# Redesigning a nanobody against a DUF1844 domain-containing protein

The target is the DUF1844 domain-containing protein from a Marinimicrobia bacterium; the sequence shown may be one domain of it.

Target sequence: MTLQSGLTEDQLFDQLISSIVHTAWLALGRMKHPHTGKVETNLKQAAITIDMLDMLYKRLDRSLKPEEDAYLSSLLGELKDTYEEEIRRQSSGNSSDAPEANA

Starting nanobody sequence: EVQLVESGGGLVQPGGSLRLSCAASGRTSSLNIMAWFRQAPGQEREFVAGIELEFGITLYADSVRGRFTNSRDNSKNTLYLQMNSLRAEDTAVYYCAALTENSVFKIGSEESYDYWGQGTLVTVSS

Computed backbone of the complex, before any changes:
């Protein structure tokens, strides 16, 4: 039973993951905050949020549909690469153009 | 109903850049995801890049990550694909696609897309 009419478990899972992903991009300074309209980077929160998503991915390993697995594995790579880019940018005091996105 | 029209394809040297555009018209408020797919001769159509329209959440195929950038204009009716550092293997017909279901898990799933453009040819000459 759900309290919200019309949402399936798949739709609820999508909303949960989308919310976490949105929070990660906000904390990485890649999206405007909807209330303030500002771009604000919080690398401590970004790390926690990405770790949270990574933990969910690992714990749901056997429960993920193939498309869910593909999305989450690719997204986690992108988020982690962006986090490392931001760490380097902030530690140098300048924007880094170094190619951290390479495999 | 939604119509998608691609443009911006052409001939480019390896290492060059192109920007593709996809103009959406019709009932575009029903769209939640837009993406680019491509098909090289004799190959299956493959996912290139996609964007969830509400939050701007993006996903890229591994083969184009770091080289291609998905974006949209302020109206959210036009999707762009900026293609940099082009290679011979990027030669393909590029298709714009749109999805009405709001599920980020389907962003890379070709069979889930409701609307397709006619395609625009990109040729990267060696």
């Amino acid at each position: 039973m759900t309290l919200q009419s019309g949402l399936t478990e798949d739709q609820l899972f999508d909303q949960l993951i989308s919310s976490i992903v949105h929070t990660a991009w906000l904390a990485l300074g890649r999206m405007k905050h909807p209330h303030t309209g500002k771009v604000e980077t919080n690398l401590k929160q970004a790390a926690i949020t990405i770790d949270m998503l990574d933990m969910l991915y690992k714990r749901l390993d056997r429960s993920l549909k193939p498309e869910e697995d593909a999305y989450l594995s690719s997204l986690l790579g992108e988020l982690k690469d962006t986090y490392e880019e931001e760490i380097r940018r902030q530690s140098s005091g300048n924007s880094s153009d170094a190619p951290e996105a390479n495999a | 109903e939604v119509q998608l029209v691609e443009s911006g394809g052409g001939l480019v040297q390896p290492g060059g850049s192109l920007r593709l555009s996809c103009a959406a018209s019709g009932r575009t408020s029903s769209l939640n995801i837009m993406a680019w797919f491509r098909q090289a001769p004799g190959q299956e159509r493959e996912f290139v890049a996609g964007i969830e329209l509400e939050f701007g959440i993006t996903l890229y195929a591994d083969s184009v990550r770091g080289r291609f950038t998905n974006s949209r204009d302020n109206s959210k009716n036009t999707l762009y694909l900026q293609m940099n550092s082009l290679r011979a293997e990027d030669t393909a017909v590029y298709y714009c696609a749109a999805l009405t279901e709001n599920s980020v898990f389907k962003i890379g799933s070709e069979e889930s897309y409701d609307y397709w453009g006619q395609g625009t040819l990109v040729t990267v000459s060696s």

Structures and outcomes alike are computed, not measured: each effect comes from comparing how a structure prediction model scores the interfaces. Residues are numbered sequentially along each chain as shown.

## Leu59Ile

Q: Leu59 sits in CDR2, where its side chain rests against the target's Tyr71, Ser74 and Leu75. Is the Leu59Ile mutant predicted to be a stronger binder than the parent sequence?

A: No, the prediction is equivalent binding, so the parent sequence stays as it was. Ile59 still meets Tyr71 and Leu75 but no longer touches Ser74. The two side chains are equally greasy and nearly the same size, which probably explains why so little changes.

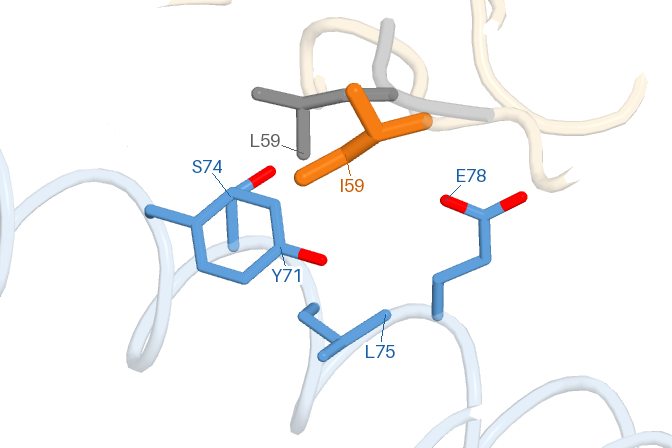
Close-up of Leu59Ile, with the old side chain in gray, the new one in orange and the target's Tyr71, Ser74, Leu75 and Glu78 in blue. The close-ups each come from a single predicted structure, whose polar contacts are dashed; the text follows the consensus of the predictions, so the two can differ.

## Asn102Tyr

Q: Asn102, in CDR3, only just reaches the target, grazing Asp14. What is the predicted binding verdict on Asn102Tyr?

A: Unfavorable: weaker binding is expected, and the parent sequence is kept. The model does not settle on a trustworthy placement for this mutant, so there are no new contacts to read. Tyrosine is much bulkier than asparagine and may be hard to fit here, but the contacts cannot confirm that.

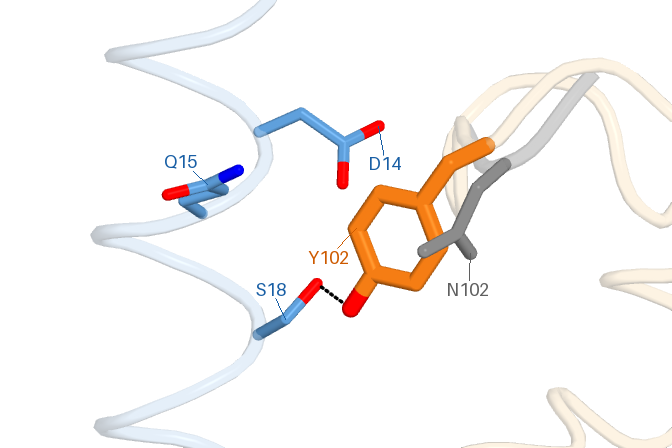
Close-up of Asn102Tyr, with the target's Asp14, Gln15 and Ser18.

## Val104Trp

Q: Val104, also in CDR3, does two jobs. Its backbone hydrogen-bonds to the target's Asp14, and its side chain rests against Tyr71. Can you tell me whether Val104Trp is predicted to improve or worsen binding to the target?

A: It is predicted to worsen it, and the parent sequence remains. Again the model gives no placement it can stand behind, so neither of the old contacts can be counted on. Tryptophan is nonpolar enough for the spot but far larger than valine, so size is the likelier problem.

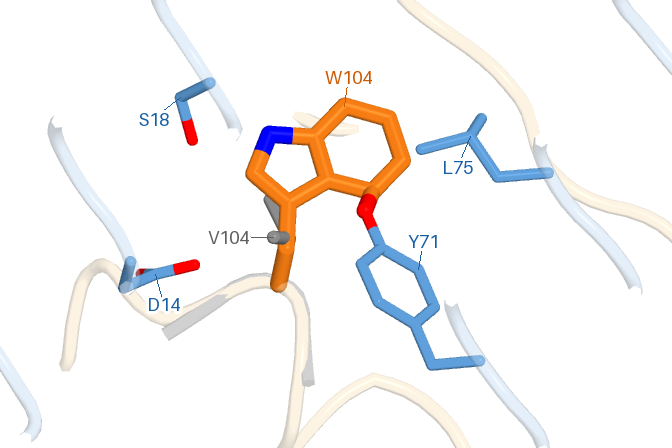
Close-up of Val104Trp, with the target's Asp14, Ser18, Tyr71 and Leu75.

## Phe105Arg

Q: Phe105, in CDR3, has the widest reach of any residue in the parent, touching the target's Phe13, Asp14, Ile17, Glu67, Glu68, Tyr71 and Leu72. Is the Phe105Arg mutant likely to gain or lose affinity for the target?

A: It is likely to lose affinity, according to the prediction, and it is not carried forward. No reliable arrangement emerges for Arg105. The acidic neighbors might seem to welcome a positive charge, but arginine cannot replace the aromatic ring against Phe13, Ile17 and Leu72, and that is probably the larger cost.

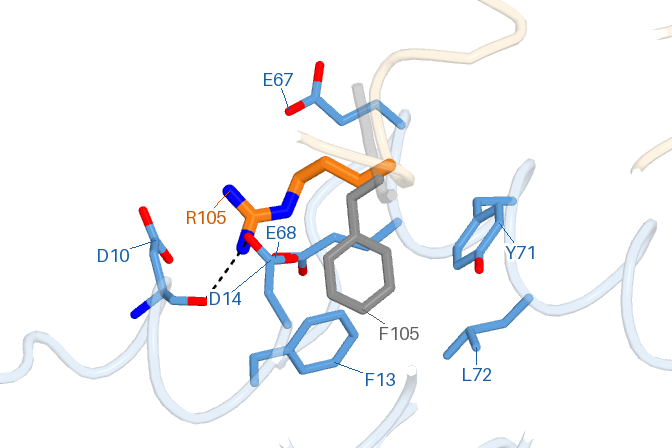
Close-up of Phe105Arg, with the target's Asp10, Phe13, Asp14, Glu67, Glu68, Tyr71 and Leu72.

## Phe55Gln + Asn102Val + Val104Asp

Q: This mutant carries three replacements. Phe55, in CDR2, touches the target's His22; Asn102 grazes Asp14; Val104 holds Asp14 through its backbone and Tyr71 through its side chain. Is the triple mutant predicted to be better, worse, or the same as the parent sequence for binding the target?

A: Worse, by prediction, so the parent sequence stands. The model cannot place any of the three new side chains with confidence. Val104Asp brings a negative charge close to the target's Asp14, and like charges repel, so it may contribute. With three changes made together, though, the loss cannot be assigned to any one of them.

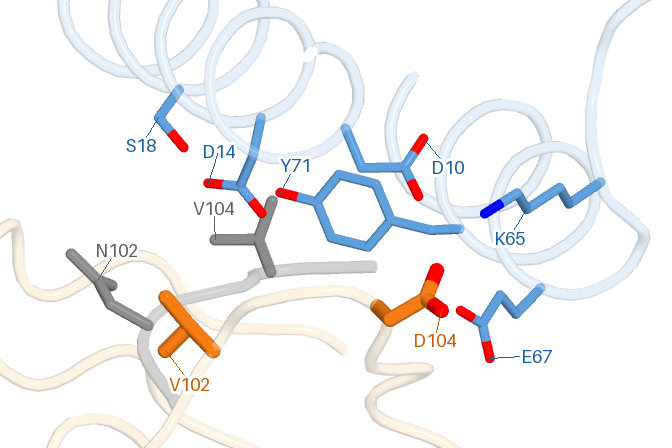
Close-up of Val104Asp and Asn102Val, laid onto the parent's pose, with the target's Asp10, Asp14, Ser18, Lys65, Glu67 and Tyr71.

## Gly108Phe

Q: Gly108, in CDR3, has no side chain beyond a hydrogen and makes no steady contact with the target. Is the Gly108Phe mutant predicted to be a stronger binder than the parent sequence?

A: Yes, stronger binding is predicted, and Gly108Phe becomes part of the new parent sequence. Phe108 lies against the target's Ala70, Tyr71 and Ser74, where there was nothing before. Elsewhere, the binder's Arg65 gains a salt bridge with Glu78, while Phe105 loses touch with Leu72. The likely benefit is the nonpolar, aromatic surface added beside Ala70 and Tyr71.

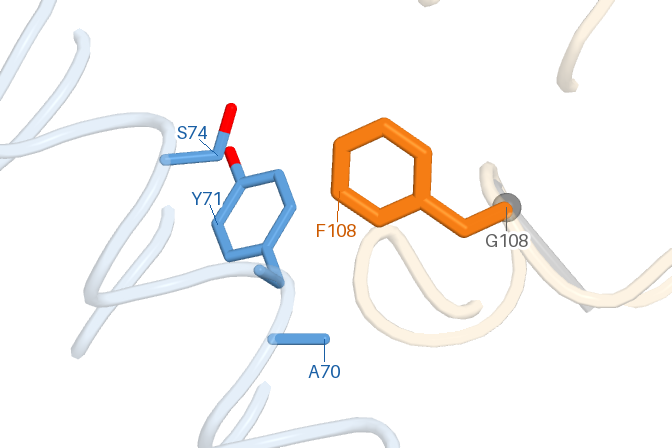
Close-up of Gly108Phe, with the target's Ala70, Tyr71 and Ser74.

## Asn102Gln

Q: Asn102 still does no more than graze Asp14 in the new parent. What is the predicted binding verdict on Asn102Gln?

A: Indifferent: no real change is expected, and the parent sequence is unchanged. Gln102 grazes Asp14 just as asparagine did, and Leu59 picks up a contact with Ser74. Both residues are polar, uncharged amides, so a neutral result is unsurprising.

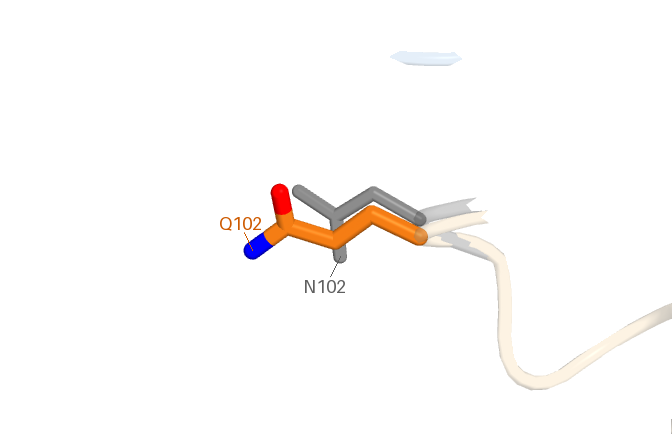
Close-up of Asn102Gln, with no target residue close enough to be drawn.

## Phe108Arg

Q: Phe108, carried in the parent, covers the target's Ala70, Tyr71 and Ser74. Can you tell me whether Phe108Arg is predicted to improve or worsen binding?

A: It is predicted to worsen it, and by a large margin; Phe108 stays. The model finds no dependable pose for the mutant. Arginine gives up the aromatic ring and puts a charge beside Ala70 and Tyr71, a probable reason for the loss.

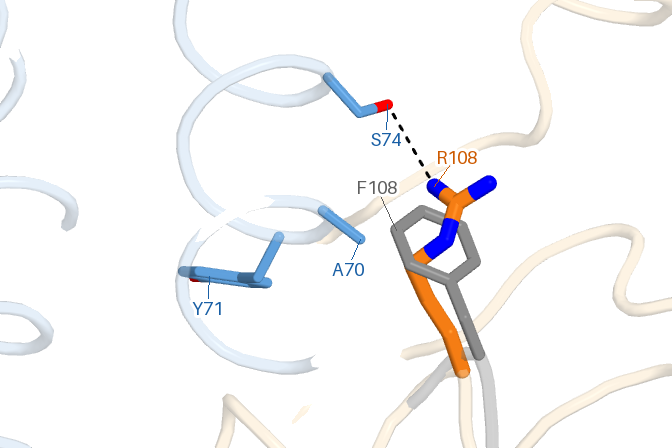
Close-up of Phe108Arg, with the target's Ala70, Tyr71 and Ser74.

## Ser103Tyr

Q: Ser103, in CDR3, makes a single hydrogen bond to the target's Asp14. Is the Ser103Tyr mutant likely to gain or lose affinity for the target?

A: It is likely to gain affinity, with a large predicted improvement, and it is carried forward. Tyr103 gives up the bond to Asp14 but lies against Asp10, Glu67 and Glu68 and hydrogen-bonds to Glu68. In CDR2, Phe55 and Ile57 both reach Ser18. There are costs: Lys106 loses a salt bridge with Glu67, and Phe108 loses Tyr71. Tyrosine's larger surface, which keeps a polar hydroxyl, plausibly suits this acidic patch.

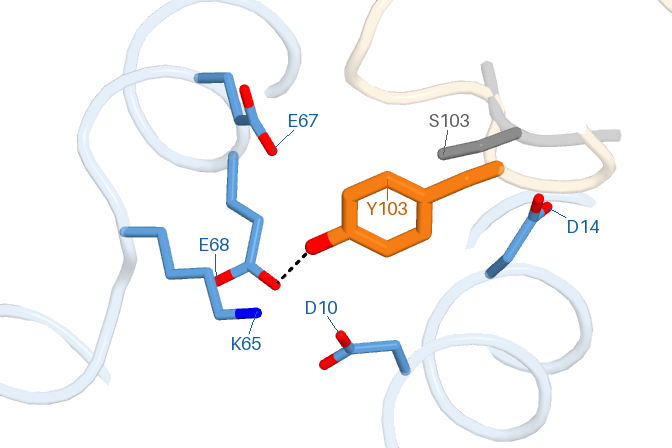
Close-up of Ser103Tyr, with the target's Asp10, Asp14, Lys65, Glu67 and Glu68.

## Val104Ile

Q: Val104 keeps its backbone hydrogen bond to Asp14 and now touches both Asp14 and Tyr71. Is the Val104Ile mutant predicted to be better, worse, or the same as the parent sequence for binding the target?

A: Worse, by prediction, so valine stays. Yet Ile104 shows the same backbone hydrogen bond and the same two neighbors. The contacts don't explain the drop.

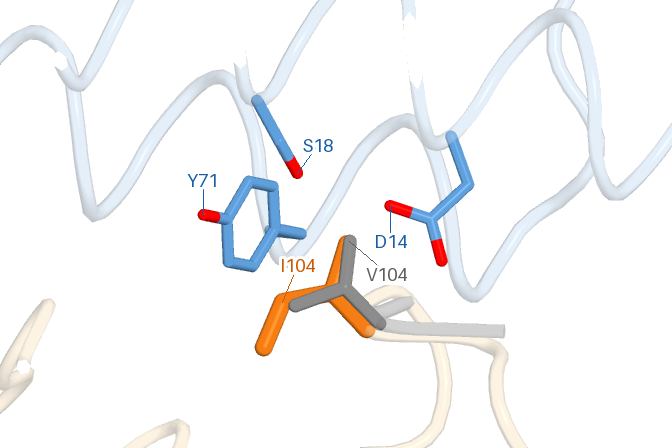
Close-up of Val104Ile, with the target's Asp14, Ser18 and Tyr71.

## Asn102Pro

Q: In the current parent, Asn102 grazes the target's Gln11 and Asp14. Is the Asn102Pro mutant predicted to be a stronger binder than the parent sequence?

A: No, it is predicted to be much weaker, and the parent sequence holds. Pro102 still brushes Asp14 but not Gln11. The larger changes are elsewhere: Phe55 moves from Ser18 to Met31, Ile57 from Ser18 to Trp25, and Tyr103 loses Glu67. Proline restricts the backbone, which may disturb how CDR3 sits.

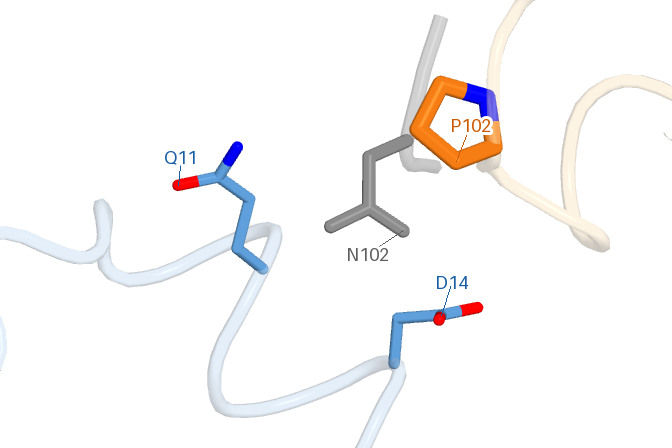
Close-up of Asn102Pro, with the target's Gln11 and Asp14.

## Phe105His

Q: Phe105 touches the target's Phe13, Asp14, Ile17, Glu67, Glu68 and Tyr71. What is the predicted binding verdict on Phe105His?

A: Unfavorable: weaker binding is expected, and phenylalanine stays. His105 gains hydrogen bonds to Asp14 from both backbone and side chain and reaches Asp10, but it loses Ile17 and Glu67. CDR2 also rearranges, with Ile57 leaving Ser18 and Val21. Histidine is smaller and more polar than phenylalanine, so the new hydrogen bonds probably don't repay the lost nonpolar contact.

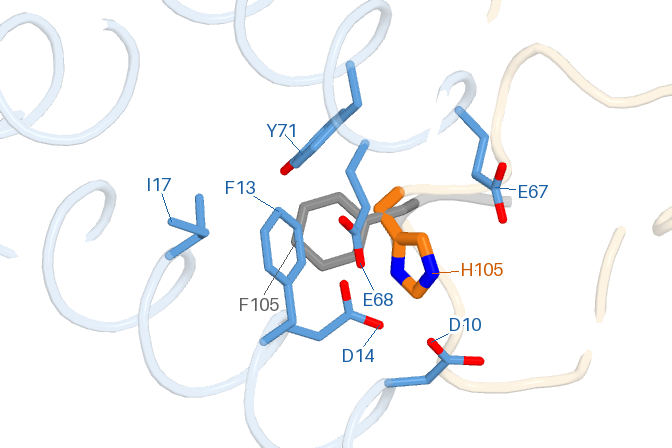
Close-up of Phe105His, with the target's Asp10, Phe13, Asp14, Ile17, Glu67, Glu68 and Tyr71.

## Phe55Thr

Q: Phe55, in CDR2, lies against the target's Ser18 and His22. Can you tell me whether Phe55Thr is predicted to improve or worsen binding?

A: It is predicted to worsen it, so Phe55 is kept. Thr55 loses both neighbors and only skims Met31. The binder's Glu52 gains a hydrogen bond to Tyr71, but Tyr103 loses Glu67 and Glu68. Threonine is small and has no ring, so it probably covers too little of the target.

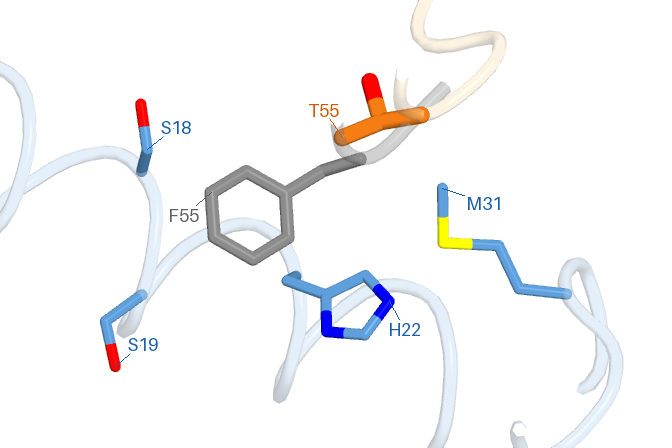
Close-up of Phe55Thr, with the target's Ser18, Ser19, His22 and Met31.

## Tyr103Phe + Val104Ile + Ile107Trp

Q: Three CDR3 replacements arrive together. Tyr103 touches Asp10, Glu67 and Glu68 and hydrogen-bonds to Glu68; Val104 bonds to Asp14 through its backbone and touches Asp14 and Tyr71; Ile107 touches Tyr71. Is this mutant likely to gain or lose affinity for the target?

A: It is likely to gain affinity, by prediction, and all three replacements are carried forward. The whole pose shifts. Phe103 now meets Asp14 alone, Ile104 keeps its backbone bond and reaches Ile17, Ser18 and Tyr71, and Trp107 stays on Tyr71. Phe55 moves to Met31, Ile57 to Trp25, and Tyr60 gains a backbone hydrogen bond to Ser74. Ile104's added nonpolar contact with Ile17 may help, but the gain belongs to the trio: Val104Ile alone was predicted to be worse, and the other two were never tried singly.

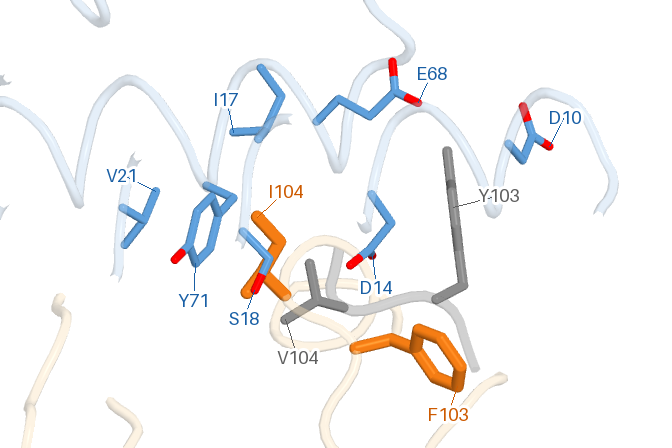
Close-up of Val104Ile and Tyr103Phe, with the target's Asp10, Asp14, Ile17, Ser18, Val21, Glu68 and Tyr71.

## Phe105Met

Q: Phe105 now touches Phe13, Asp14, Ile17, Glu68, Tyr71 and Leu72, and its backbone hydrogen-bonds to Asp14. Is the Phe105Met mutant predicted to be better, worse, or the same as the parent sequence for binding the target?

A: Worse, by prediction, and the parent sequence stays. Met105 keeps every one of those contacts. The losses are nearby: Leu59 leaves Ser74, Arg65 leaves Gly77 and Phe108 leaves Glu67. Methionine is nonpolar too but has no aromatic ring, which may be what is missed.

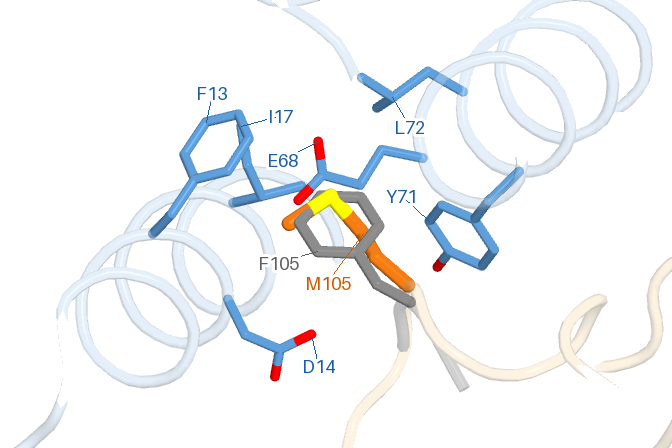
Close-up of Phe105Met, with the target's Phe13, Asp14, Ile17, Glu68, Tyr71 and Leu72.

## Leu59Val

Q: Leu59 now touches the target's Tyr71, Ser74, Leu75 and Glu78. Is the Leu59Val mutant predicted to be a stronger binder than the parent sequence?

A: No, weaker binding is predicted, and leucine stays. Val59 holds on to Tyr71 only. Arg65 also loses its hydrogen bond to the backbone of Ser74 and its salt bridge with Glu78. Valine is shorter than leucine, so it probably cannot cover the same surface.

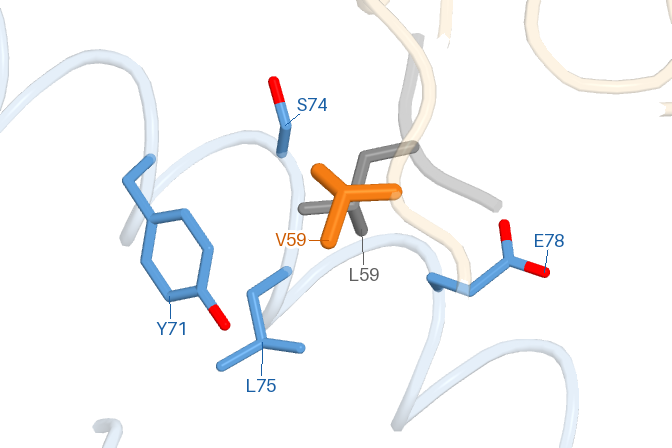
Close-up of Leu59Val, with the target's Tyr71, Ser74, Leu75 and Glu78.

## Leu59Met

Q: The same leucine, with the same four neighbors, is replaced by a longer, more flexible side chain. What is the predicted binding verdict on Leu59Met?

A: Unfavorable: much weaker binding is expected, and Leu59 remains. Met59 keeps Tyr71, Ser74 and Leu75 but loses Glu78, and Arg65 again loses its salt bridge with Glu78. Those losses may contribute, but they don't explain why the predicted drop is so large.

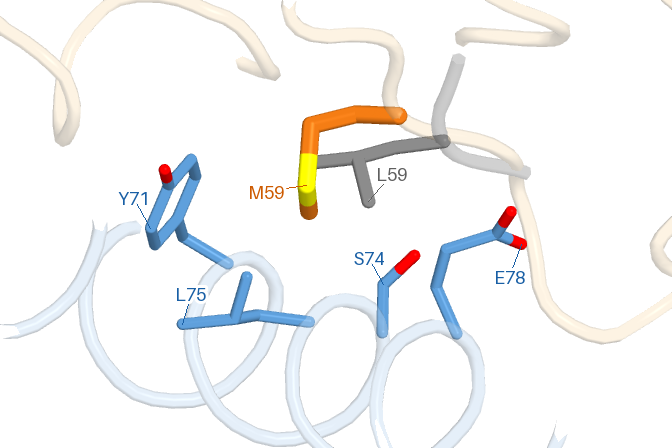
Close-up of Leu59Met, with the target's Tyr71, Ser74, Leu75 and Glu78.

## The final sequence

The best design overall is the parent sequence left standing, which carries Ser103Phe, Val104Ile, Ile107Trp and Gly108Phe relative to the start. It is predicted to bind far better than the starting nanobody, and its modelled interface is confident.

Final nanobody sequence: EVQLVESGGGLVQPGGSLRLSCAASGRTSSLNIMAWFRQAPGQEREFVAGIELEFGITLYADSVRGRFTNSRDNSKNTLYLQMNSLRAEDTAVYYCAALTENFIFKWFSEESYDYWGQGTLVTVSS

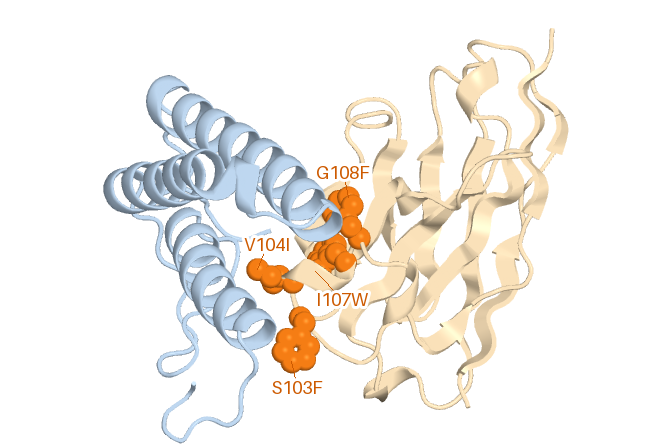
The whole final complex, with the target in pale blue, the binder in pale orange and the side chains that differ from the start as orange spheres.

## What this target wants from a binder

The predictions favor a CDR3 rich in aromatic and nonpolar side chains, set against a target surface where Tyr71 is a recurring partner and acidic residues lie close by.

Position 105 is the clearest case. It wants phenylalanine: arginine, histidine and methionine are all predicted to be worse, even when the contacts look intact. Position 108 also favors phenylalanine, with glycine weaker and arginine much weaker. At 103, tyrosine is strongly favored over serine. Phenylalanine is accepted there too, but only as part of a trio, so its own effect is unknown.

Position 104 supplies a backbone hydrogen bond to Asp14 and seems to want a modest nonpolar side chain. Tryptophan is predicted to hurt, and isoleucine depends on its surroundings: worse alone, yet present in the favored trio. Position 102 is best left as a small polar amide, since glutamine is neutral while tyrosine and proline are predicted to cost affinity.

In CDR2, position 59 favors leucine. Isoleucine was neutral in the starting design, but valine and methionine are predicted to be worse in the later one. Position 55 favors phenylalanine over threonine. In the framework, Arg65 was never varied, but its positive charge suits the target's Glu78 and Asp81, so it is sensible to keep it.

The main things to avoid are a charged side chain at 105 or 108, proline at 102, and trimming the nonpolar side chains at 55 and 59. All of this is what the predictions favor; whether any of these nanobodies binds is still unknown.